# Reading an antibody interface on a KTSC domain

The starting design is an antibody Fv set against a KTSC domain-containing protein from Actinomycetes. Every structure and binding outcome here is computed, not measured. Numbering runs sequentially along each chain.

Target: MEMIPMRHSKALEEMGYDLEDRTLRVRFRSGGLYDYLDVAPEIVEGLLGSAHPWTEWGRRVLEHDVRRLG

Starting design: VH: EVQLVQSGAEVKKPGASVKVSCKASGYTFTDYYMHWVRQAPGQGLEWIGYIRAKYGEITYRRKFQGRVTMTADTSTSTVYMELSSLRSEDTAVYYCARSPPGRSKLALFDYWGQGTLVTVSS VL: DVQVTQSPSSLSASVGDRVTITCRSSQSLDEGGGFDLLSWYLHKPGKAPQLLIYEVSNRASGVPDRFSGSGSGTDFTLTISSLQPEDFATYYCQQGYEFTITFGQGTKVEIK

Predicted complex (target, then binder):
Amino acid sequence: MEMIPMRHSKALEEMGYDLEDRTLRVRFRSGGLYDYLDVAPEIVEGLLGSAHPWTEWGRRVLEHDVRRLG
Amino acid sequence: EVQLVQSGAEVKKPGASVKVSCKASGYTFTDYYMHWVRQAPGQGLEWIGYIRAKYGEITYRRKFQGRVTMTADTSTSTVYMELSSLRSEDTAVYYCARSPPGRSKLALFDYWGQGTLVTVSS
Amino acid sequence: DVQVTQSPSSLSASVGDRVTITCRSSQSLDEGGGFDLLSWYLHKPGKAPQLLIYEVSNRASGVPDRFSGSGSGTDFTLTISSLQPEDFATYYCQQGYEFTITFGQGTKVEIK
Repeated sequence: MEMIPMRHSKALEEMGYDLEDRTLRVRFRSGGLYDYLDVAPEIVEGLLGSAHPWTEWGRRVLEHDVRRLG
Repeated sequence: EVQLVQSGAEVKKPGASVKVSCKASGYTFTDYYMHWVRQAPGQGLEWIGYIRAKYGEITYRRKFQGRVTMTADTSTSTVYMELSSLRSEDTAVYYCARSPPGRSKLALFDYWGQGTLVTVSS
Repeated sequence: DVQVTQSPSSLSASVGDRVTITCRSSQSLDEGGGFDLLSWYLHKPGKAPQLLIYEVSNRASGVPDRFSGSGSGTDFTLTISSLQPEDFATYYCQQGYEFTITFGQGTKVEIK
């Protein structure tokens, strides 16, 4: 999965999205790496388009099922 | 009708091990986290760890690392918690409790087992 | 591990009193998005703990509206607006930061 730097986020270091699997992968600046499952593309668009991605969209993401990667 | 039914009370000697079971019904067992929490006499609640069968995910509180083993049997929807090298301070009521899938719900222990008294005495 | 400390350890109150219990964490519980994993439980001897509040301020199903939660970051409170006879119990706060659970030491609410 290709990861994109989240330069405008204090919480997120990078993220990637697999549209076919609807899986959002997030690396936090604190070091955690997670997959959030069944995430709609609209949420990903919101994260990419926001000046404060995690502040605005983080609660929506955290409601999804999660797989811990590291 | 969600139910968590635990195995019966145990009396053990110091140095032994105990294995407590928690049988789940009424929901999709593999999707939910199953936590173990204990309460020693006169003490507060103490979290031991969790197991989630869906991804084989296990987390133990550092205090118990090396003495606790959690396993799940998906065919019977049962979680087991084994505590080894028992000491008198391990005397407690042991509870299983579930939490829903989703990062935001991890601390939401909505259903608990009835508790299992484990007594460690010489 | 993140530690949470309750205050007071015990209190005596009468039916009808307003009761406030505080829970303080050793670090911020904010995981982003204005979201803290802090729950409150009621526990009576011989029974399993009962969930009262989750995610700081959400009442669990069947919990009366005299129970409310508030706070953010490191400081959280449980408020019982008018204490009832069935509310004499021990109360625990619980945090879930970074997939790790810790309970407070408990607050025993006794009849005056």

Heavy CDR2 meets the target from D65 to R68, largely through salt bridges and hydrogen bonds. Heavy CDR3 lies against the target's helical L62, while light F35 and E55 engage nearby target R59. Light F99 rests on a strand surface formed by target Y34, V66 and R68.

## Heavy CDR3 and the surrounding loops

Trial 1: What does heavy Y33F + heavy G102R + light F99G do?

Prediction: The modelled interface deteriorates. Both heavy positions only grazed the target, whereas light F99 covered the strand surface. Losing that ring may matter, but the variant has no reliable placement and the mutations cannot be judged separately.

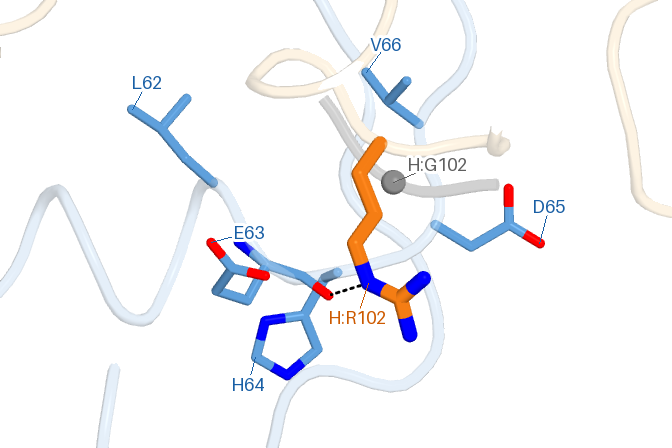
Heavy G102R beside target L62 to V66, with the old side chain gray, the new one orange and the target blue. The close-ups each come from a single predicted structure, whose polar contacts are dashed; some don't hold up in repeat predictions, and the text doesn't count them.

Trial 2: How does heavy S104L fare?

Prediction: The modelled interface improves, and this becomes the working design. Serine made a backbone hydrogen bond to target L62; leucine lies against target L62 and E63. Light E98 gains a hydrogen bond to target S30. The added nonpolar contact may help offset the loss of polar links from heavy Y50 and E57 to target R68, and from heavy R103 to target L62.

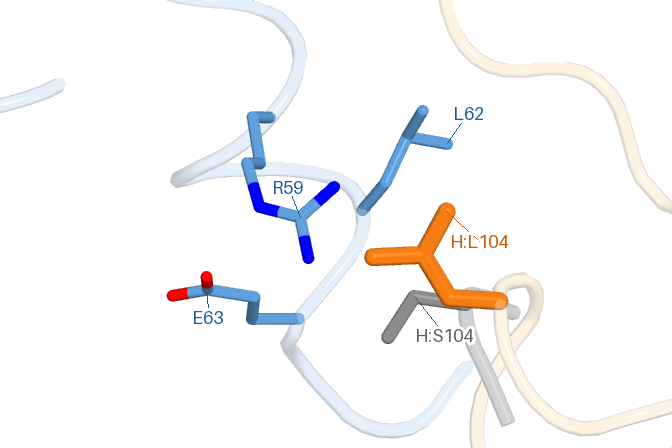
Heavy S104L with target R59, L62 and E63.

Trial 3: What about heavy G102H?

Prediction: Computed binding is weaker. Glycine skimmed target H64, D65 and V66, and histidine leaves the binding geometry uncertain. The loop may need glycine's small size or backbone freedom.

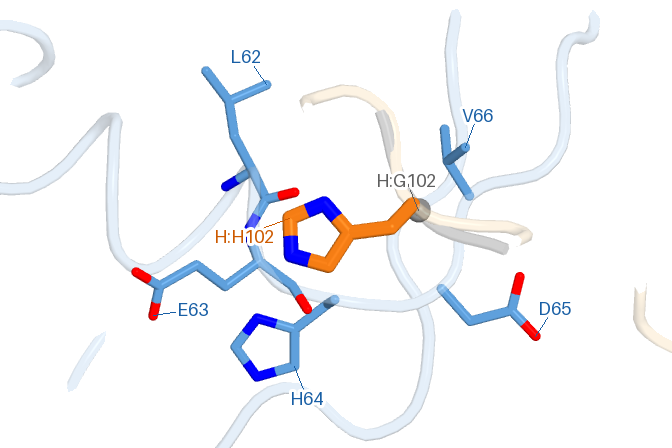
Heavy G102H alongside target L62 to V66.

Trial 4: What follows from heavy R52S + heavy P101R + light F35Y?

Prediction: The modelled interface deteriorates sharply, with no dependable arrangement. Serine cannot reproduce heavy R52's salt bridge to target D65. However, heavy P101 also bordered that aspartate, and light F35 leaned on target R59 and L62, so the cause is unresolved.

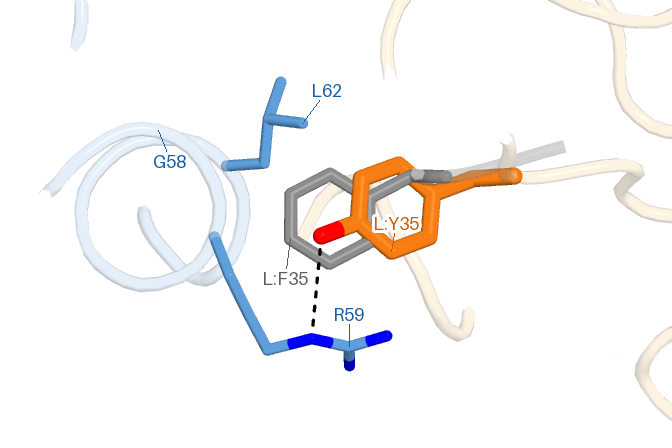
Light F35Y near target G58, R59 and L62.

Trial 5: What happens with heavy L104I?

Prediction: Computed binding is essentially unchanged, so leucine stays. Isoleucine keeps contact with target L62 and E63 and reaches target R59, which light F35 releases. Heavy Y50 and E57 regain their polar links to target R68. Either branched hydrophobic side chain seems to suit this helix.

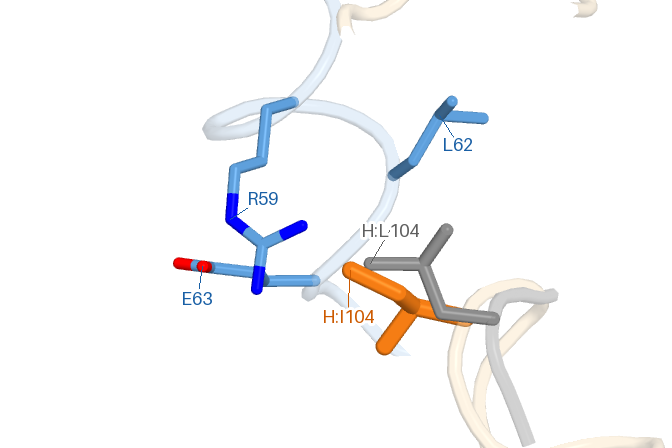
Heavy L104I beside target R59, L62 and E63.

Trial 6: How does heavy G102L + heavy R103D + light F99Q compare?

Prediction: Expected binding is much weaker, and the variant cannot be placed with confidence. Crowding at heavy 102, a negative charge where heavy R103 met target L62, and removal of light F99's ring from the strands are all plausible costs.

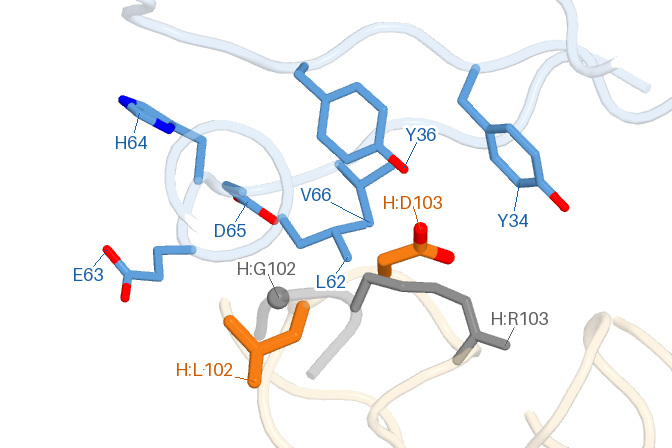
Heavy R103D and G102L, overlaid on the earlier design's pose, with target Y34, Y36 and L62 to V66.

Trial 7: What does heavy L104R do?

Prediction: The modelled interface deteriorates greatly. Leucine's contacts with target L62 and E63 give way to an uncertain placement. Since isoleucine is tolerated, arginine's charge or length is the likely problem, perhaps because target R59 is close.

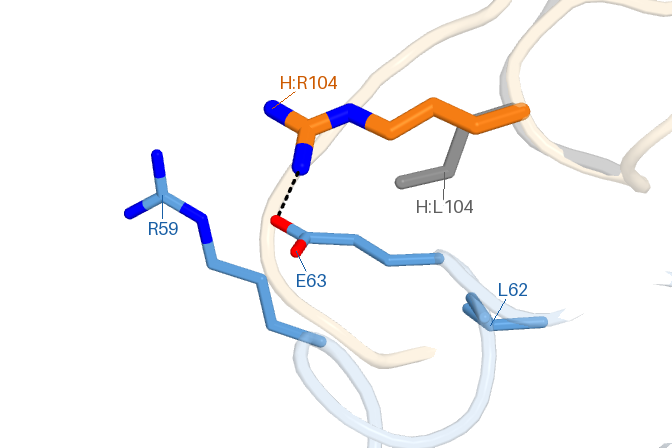
Heavy L104R next to target R59, L62 and E63.

Trial 8: And heavy R52Y + heavy R103I + heavy L104R?

Prediction: Computed binding is far weaker, with no trustworthy geometry. The original residues held target D65, V66, L62 and E63. Heavy L104R is very costly alone, so this says little about its companions.

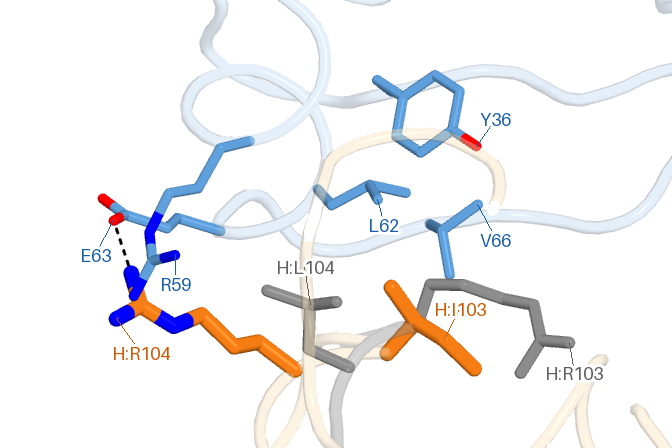
Heavy L104R and R103I with target Y36, R59, L62, E63 and V66.

Trial 9: What comes of heavy R103Y?

Prediction: The modelled interface improves greatly, and the mutation joins the working design. Tyrosine rests on target L62, as arginine did. Heavy Y50 and E57 recover their polar links to target R68, while light E31 and E98 lose hydrogen bonds to target W54 and S30. A ring may cover leucine better, though the contacts do not explain so large a gain.

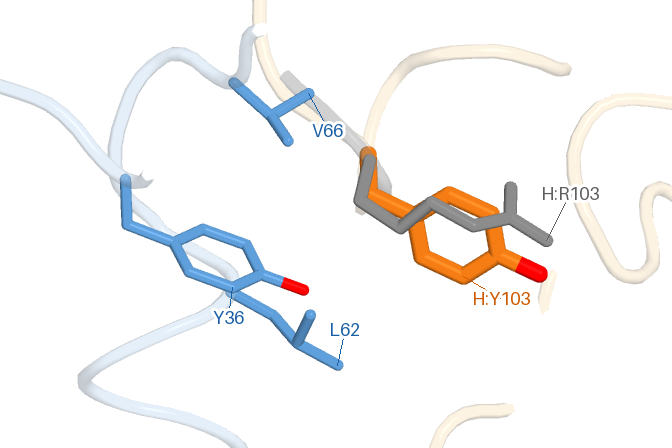
Heavy R103Y among target Y36, L62 and V66.

Trial 10: What about heavy G102A + heavy Y103G + light G32D?

Prediction: Expected binding is much weaker, and no clear binding mode emerges. Heavy G102 only brushed target H64 and D65, as light G32 did target W54. Stripping the tyrosine from target L62 is one suspect, but replacing either glycine could contribute.

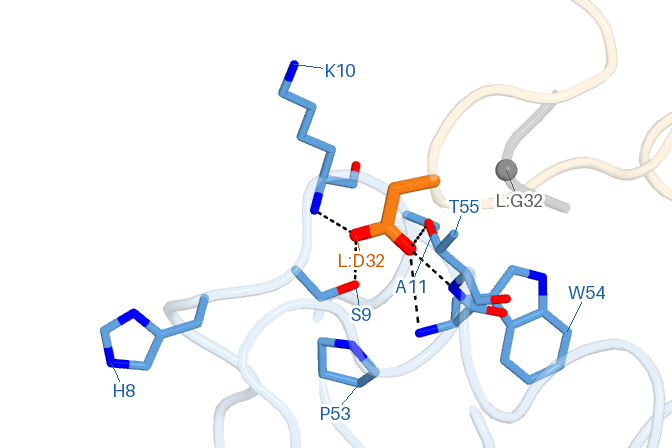
Light G32D near target H8 to A11 and P53 to T55.

## Around target R59 and D65

Trial 11: How does light F35D fare?

Prediction: The modelled interface deteriorates. Phenylalanine spread across target W54, G58, R59 and L62; aspartate instead forms a salt bridge with that arginine. The charge pair apparently fails to repay the lost packing.

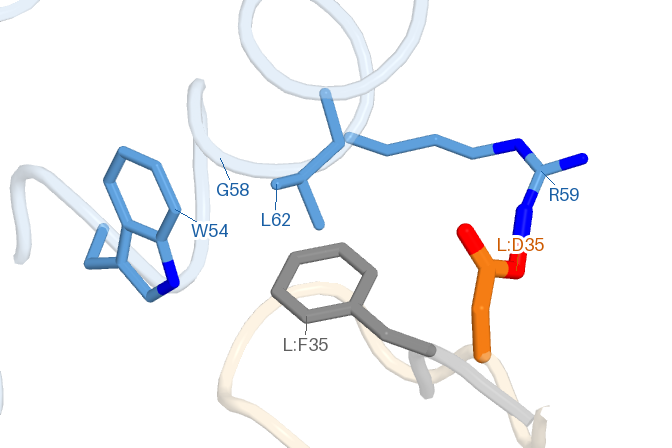
Light F35D with target W54, G58, R59 and L62.

Trial 12: What does heavy R52Y do alone?

Prediction: Computed binding is stronger, and the mutation is kept. Arginine formed a salt bridge with target D65 and a hydrogen bond to the target V66 backbone. Tyrosine presses against target D65 and hydrogen-bonds to it. Heavy Y55 now does likewise, and heavy P101 also closes in, suggesting that a snug polar enclosure outweighs the old charge pair.

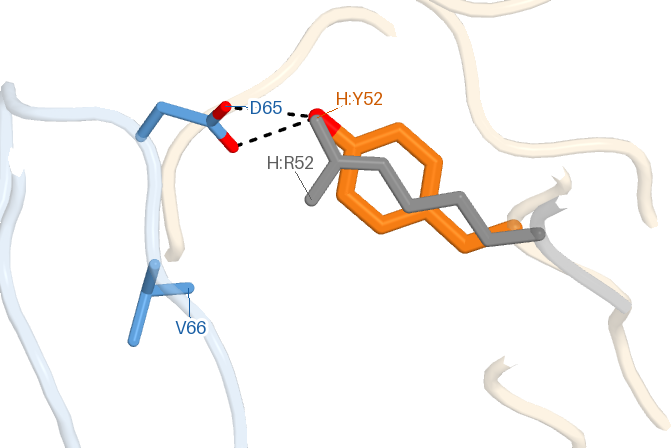
Heavy R52Y beside target D65 and V66.

Trial 13: What happens with heavy Y55N?

Prediction: The modelled interface deteriorates severely, leaving the antibody's position in doubt. Tyrosine lay across target L37, D65 and R67 and hydrogen-bonded to the aspartate. Asparagine can form hydrogen bonds too, but probably lacks the reach and flat surface.

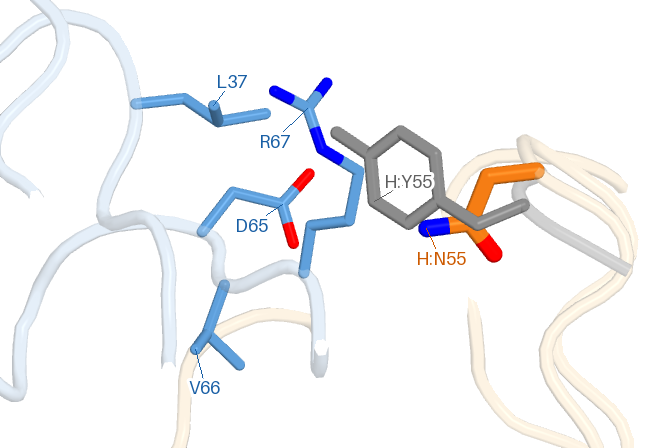
Heavy Y55N with target L37 and D65 to R67.

Trial 14: How does light F35M compare?

Prediction: Expected binding stays about level, and the working design keeps phenylalanine. Both side chains touch target G58, R59 and L62, so this contact does not appear to require a ring.

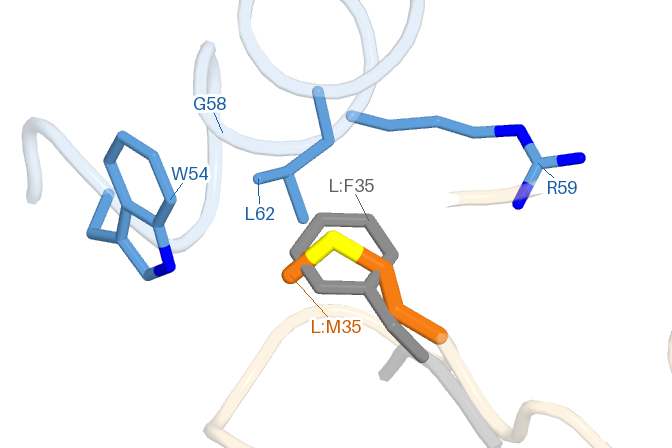
Light F35M near target W54, G58, R59 and L62.

## The light chain and the target's strands

Trial 15: What follows from heavy Y55K + heavy L104P + light F99Y?

Prediction: Computed binding is far weaker, without a reliable structure to inspect. Lysine puts positive charge where a ring met target R67, and proline may distort the loop at target L62. The effect of adding a hydroxyl to light F99, on the strand surface, cannot be separated out.

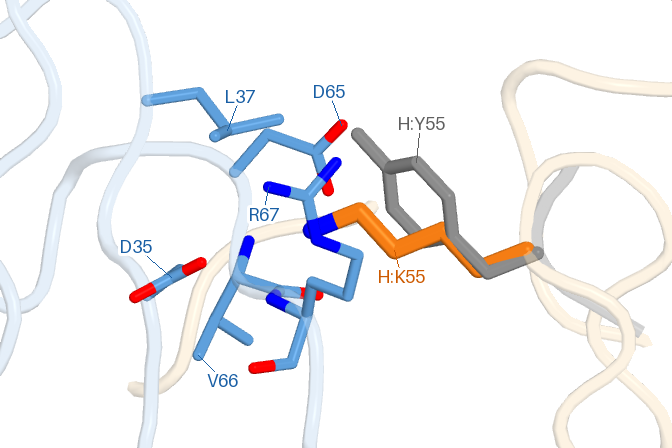
Heavy Y55K, overlaid on the earlier design's pose, with target D35, L37 and D65 to R67.

Trial 16: What about light E55Y?

Prediction: The modelled interface deteriorates. Glutamate formed a salt bridge with target R59, whereas tyrosine finds no lasting contact. The negative charge seems useful here.

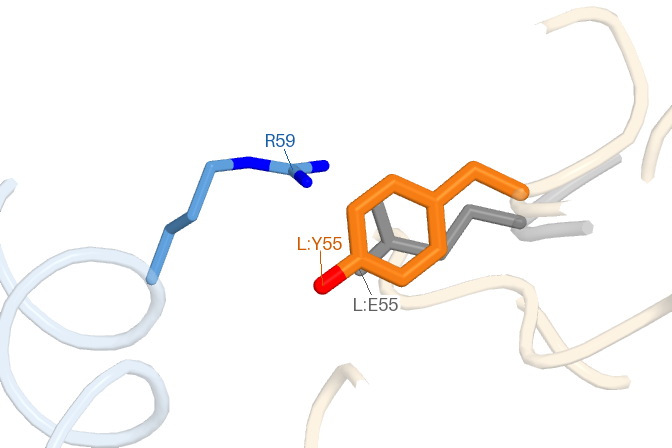
Light E55Y and target R59.

Trial 17: What does light G32F + light F35E + light F99W do?

Prediction: Computed binding is stronger, and all three mutations are kept. Where glycine grazed target W54 and T55, light F32 reaches target F28 and Y34 and makes a backbone hydrogen bond with target W54. Light W99 keeps the contacts with target Y34, V66 and R68 and adds a hydrogen bond to that tyrosine. Meanwhile, light E35 lets go of target G58, R59 and L62, and heavy Y55 loses its packing against target D65. The new aromatic contacts plausibly outweigh these losses, but no single mutation can take the credit.

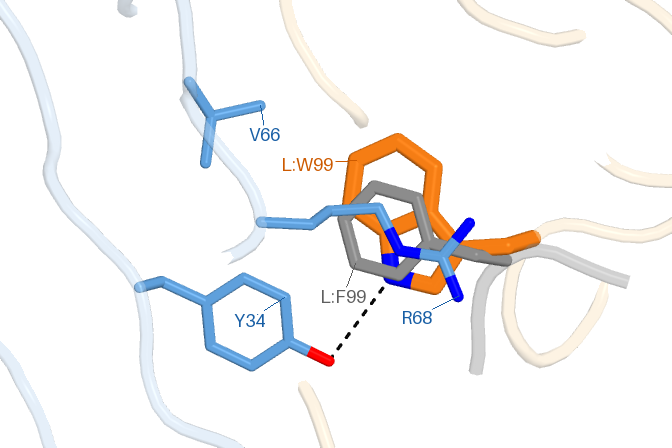
Light F99W against target Y34, V66 and R68.

## The whole interface

The best design overall carries heavy R52Y + R103Y + S104L and light G32F + F35E + F99W. Its predicted binding is far stronger than the starting design's, and its interface is modelled with confidence.

Final design: VH: EVQLVQSGAEVKKPGASVKVSCKASGYTFTDYYMHWVRQAPGQGLEWIGYIYAKYGEITYRRKFQGRVTMTADTSTSTVYMELSSLRSEDTAVYYCARSPPGYLKLALFDYWGQGTLVTVSS VL: DVQVTQSPSSLSASVGDRVTITCRSSQSLDEFGGEDLLSWYLHKPGKAPQLLIYEVSNRASGVPDRFSGSGSGTDFTLTISSLQPEDFATYYCQQGYEWTITFGQGTKVEIK

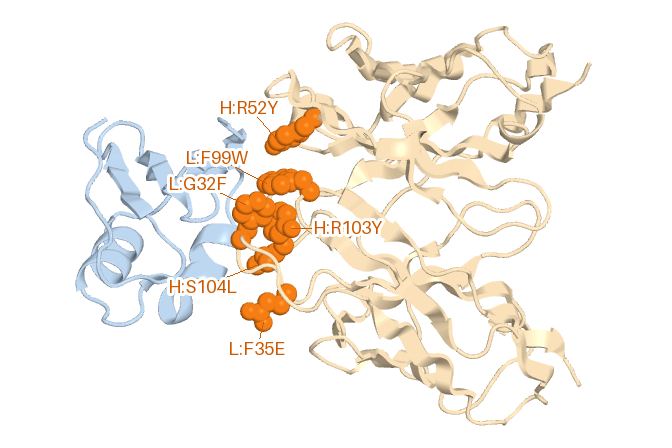
The final complex, with the target pale blue, the binder pale orange and side chains that differ from the start as orange spheres.

Around target L62, the predictions favor uncharged packing: tyrosine at heavy 103 and leucine or isoleucine at heavy 104. Around target D65, they favor tyrosines at heavy 52 and 55, beside the salt bridge from heavy K54. Target R59 pairs with light E55, while target R68 is held by heavy Y50, E57 and T59, none of which is varied here. Aromatics at light 32 and 99 cover the patch around target Y34, although their support comes from a combined trial.

The predictions disfavor arginine at heavy 104, asparagine at heavy 55 and tyrosine at light 55. Light 35 is less settled: methionine is tolerated and aspartate alone is costly, yet glutamate appears in the best combination. Heavy 102 is safest as glycine, since every variant replacing it has weaker predicted binding, though only histidine is tried alone.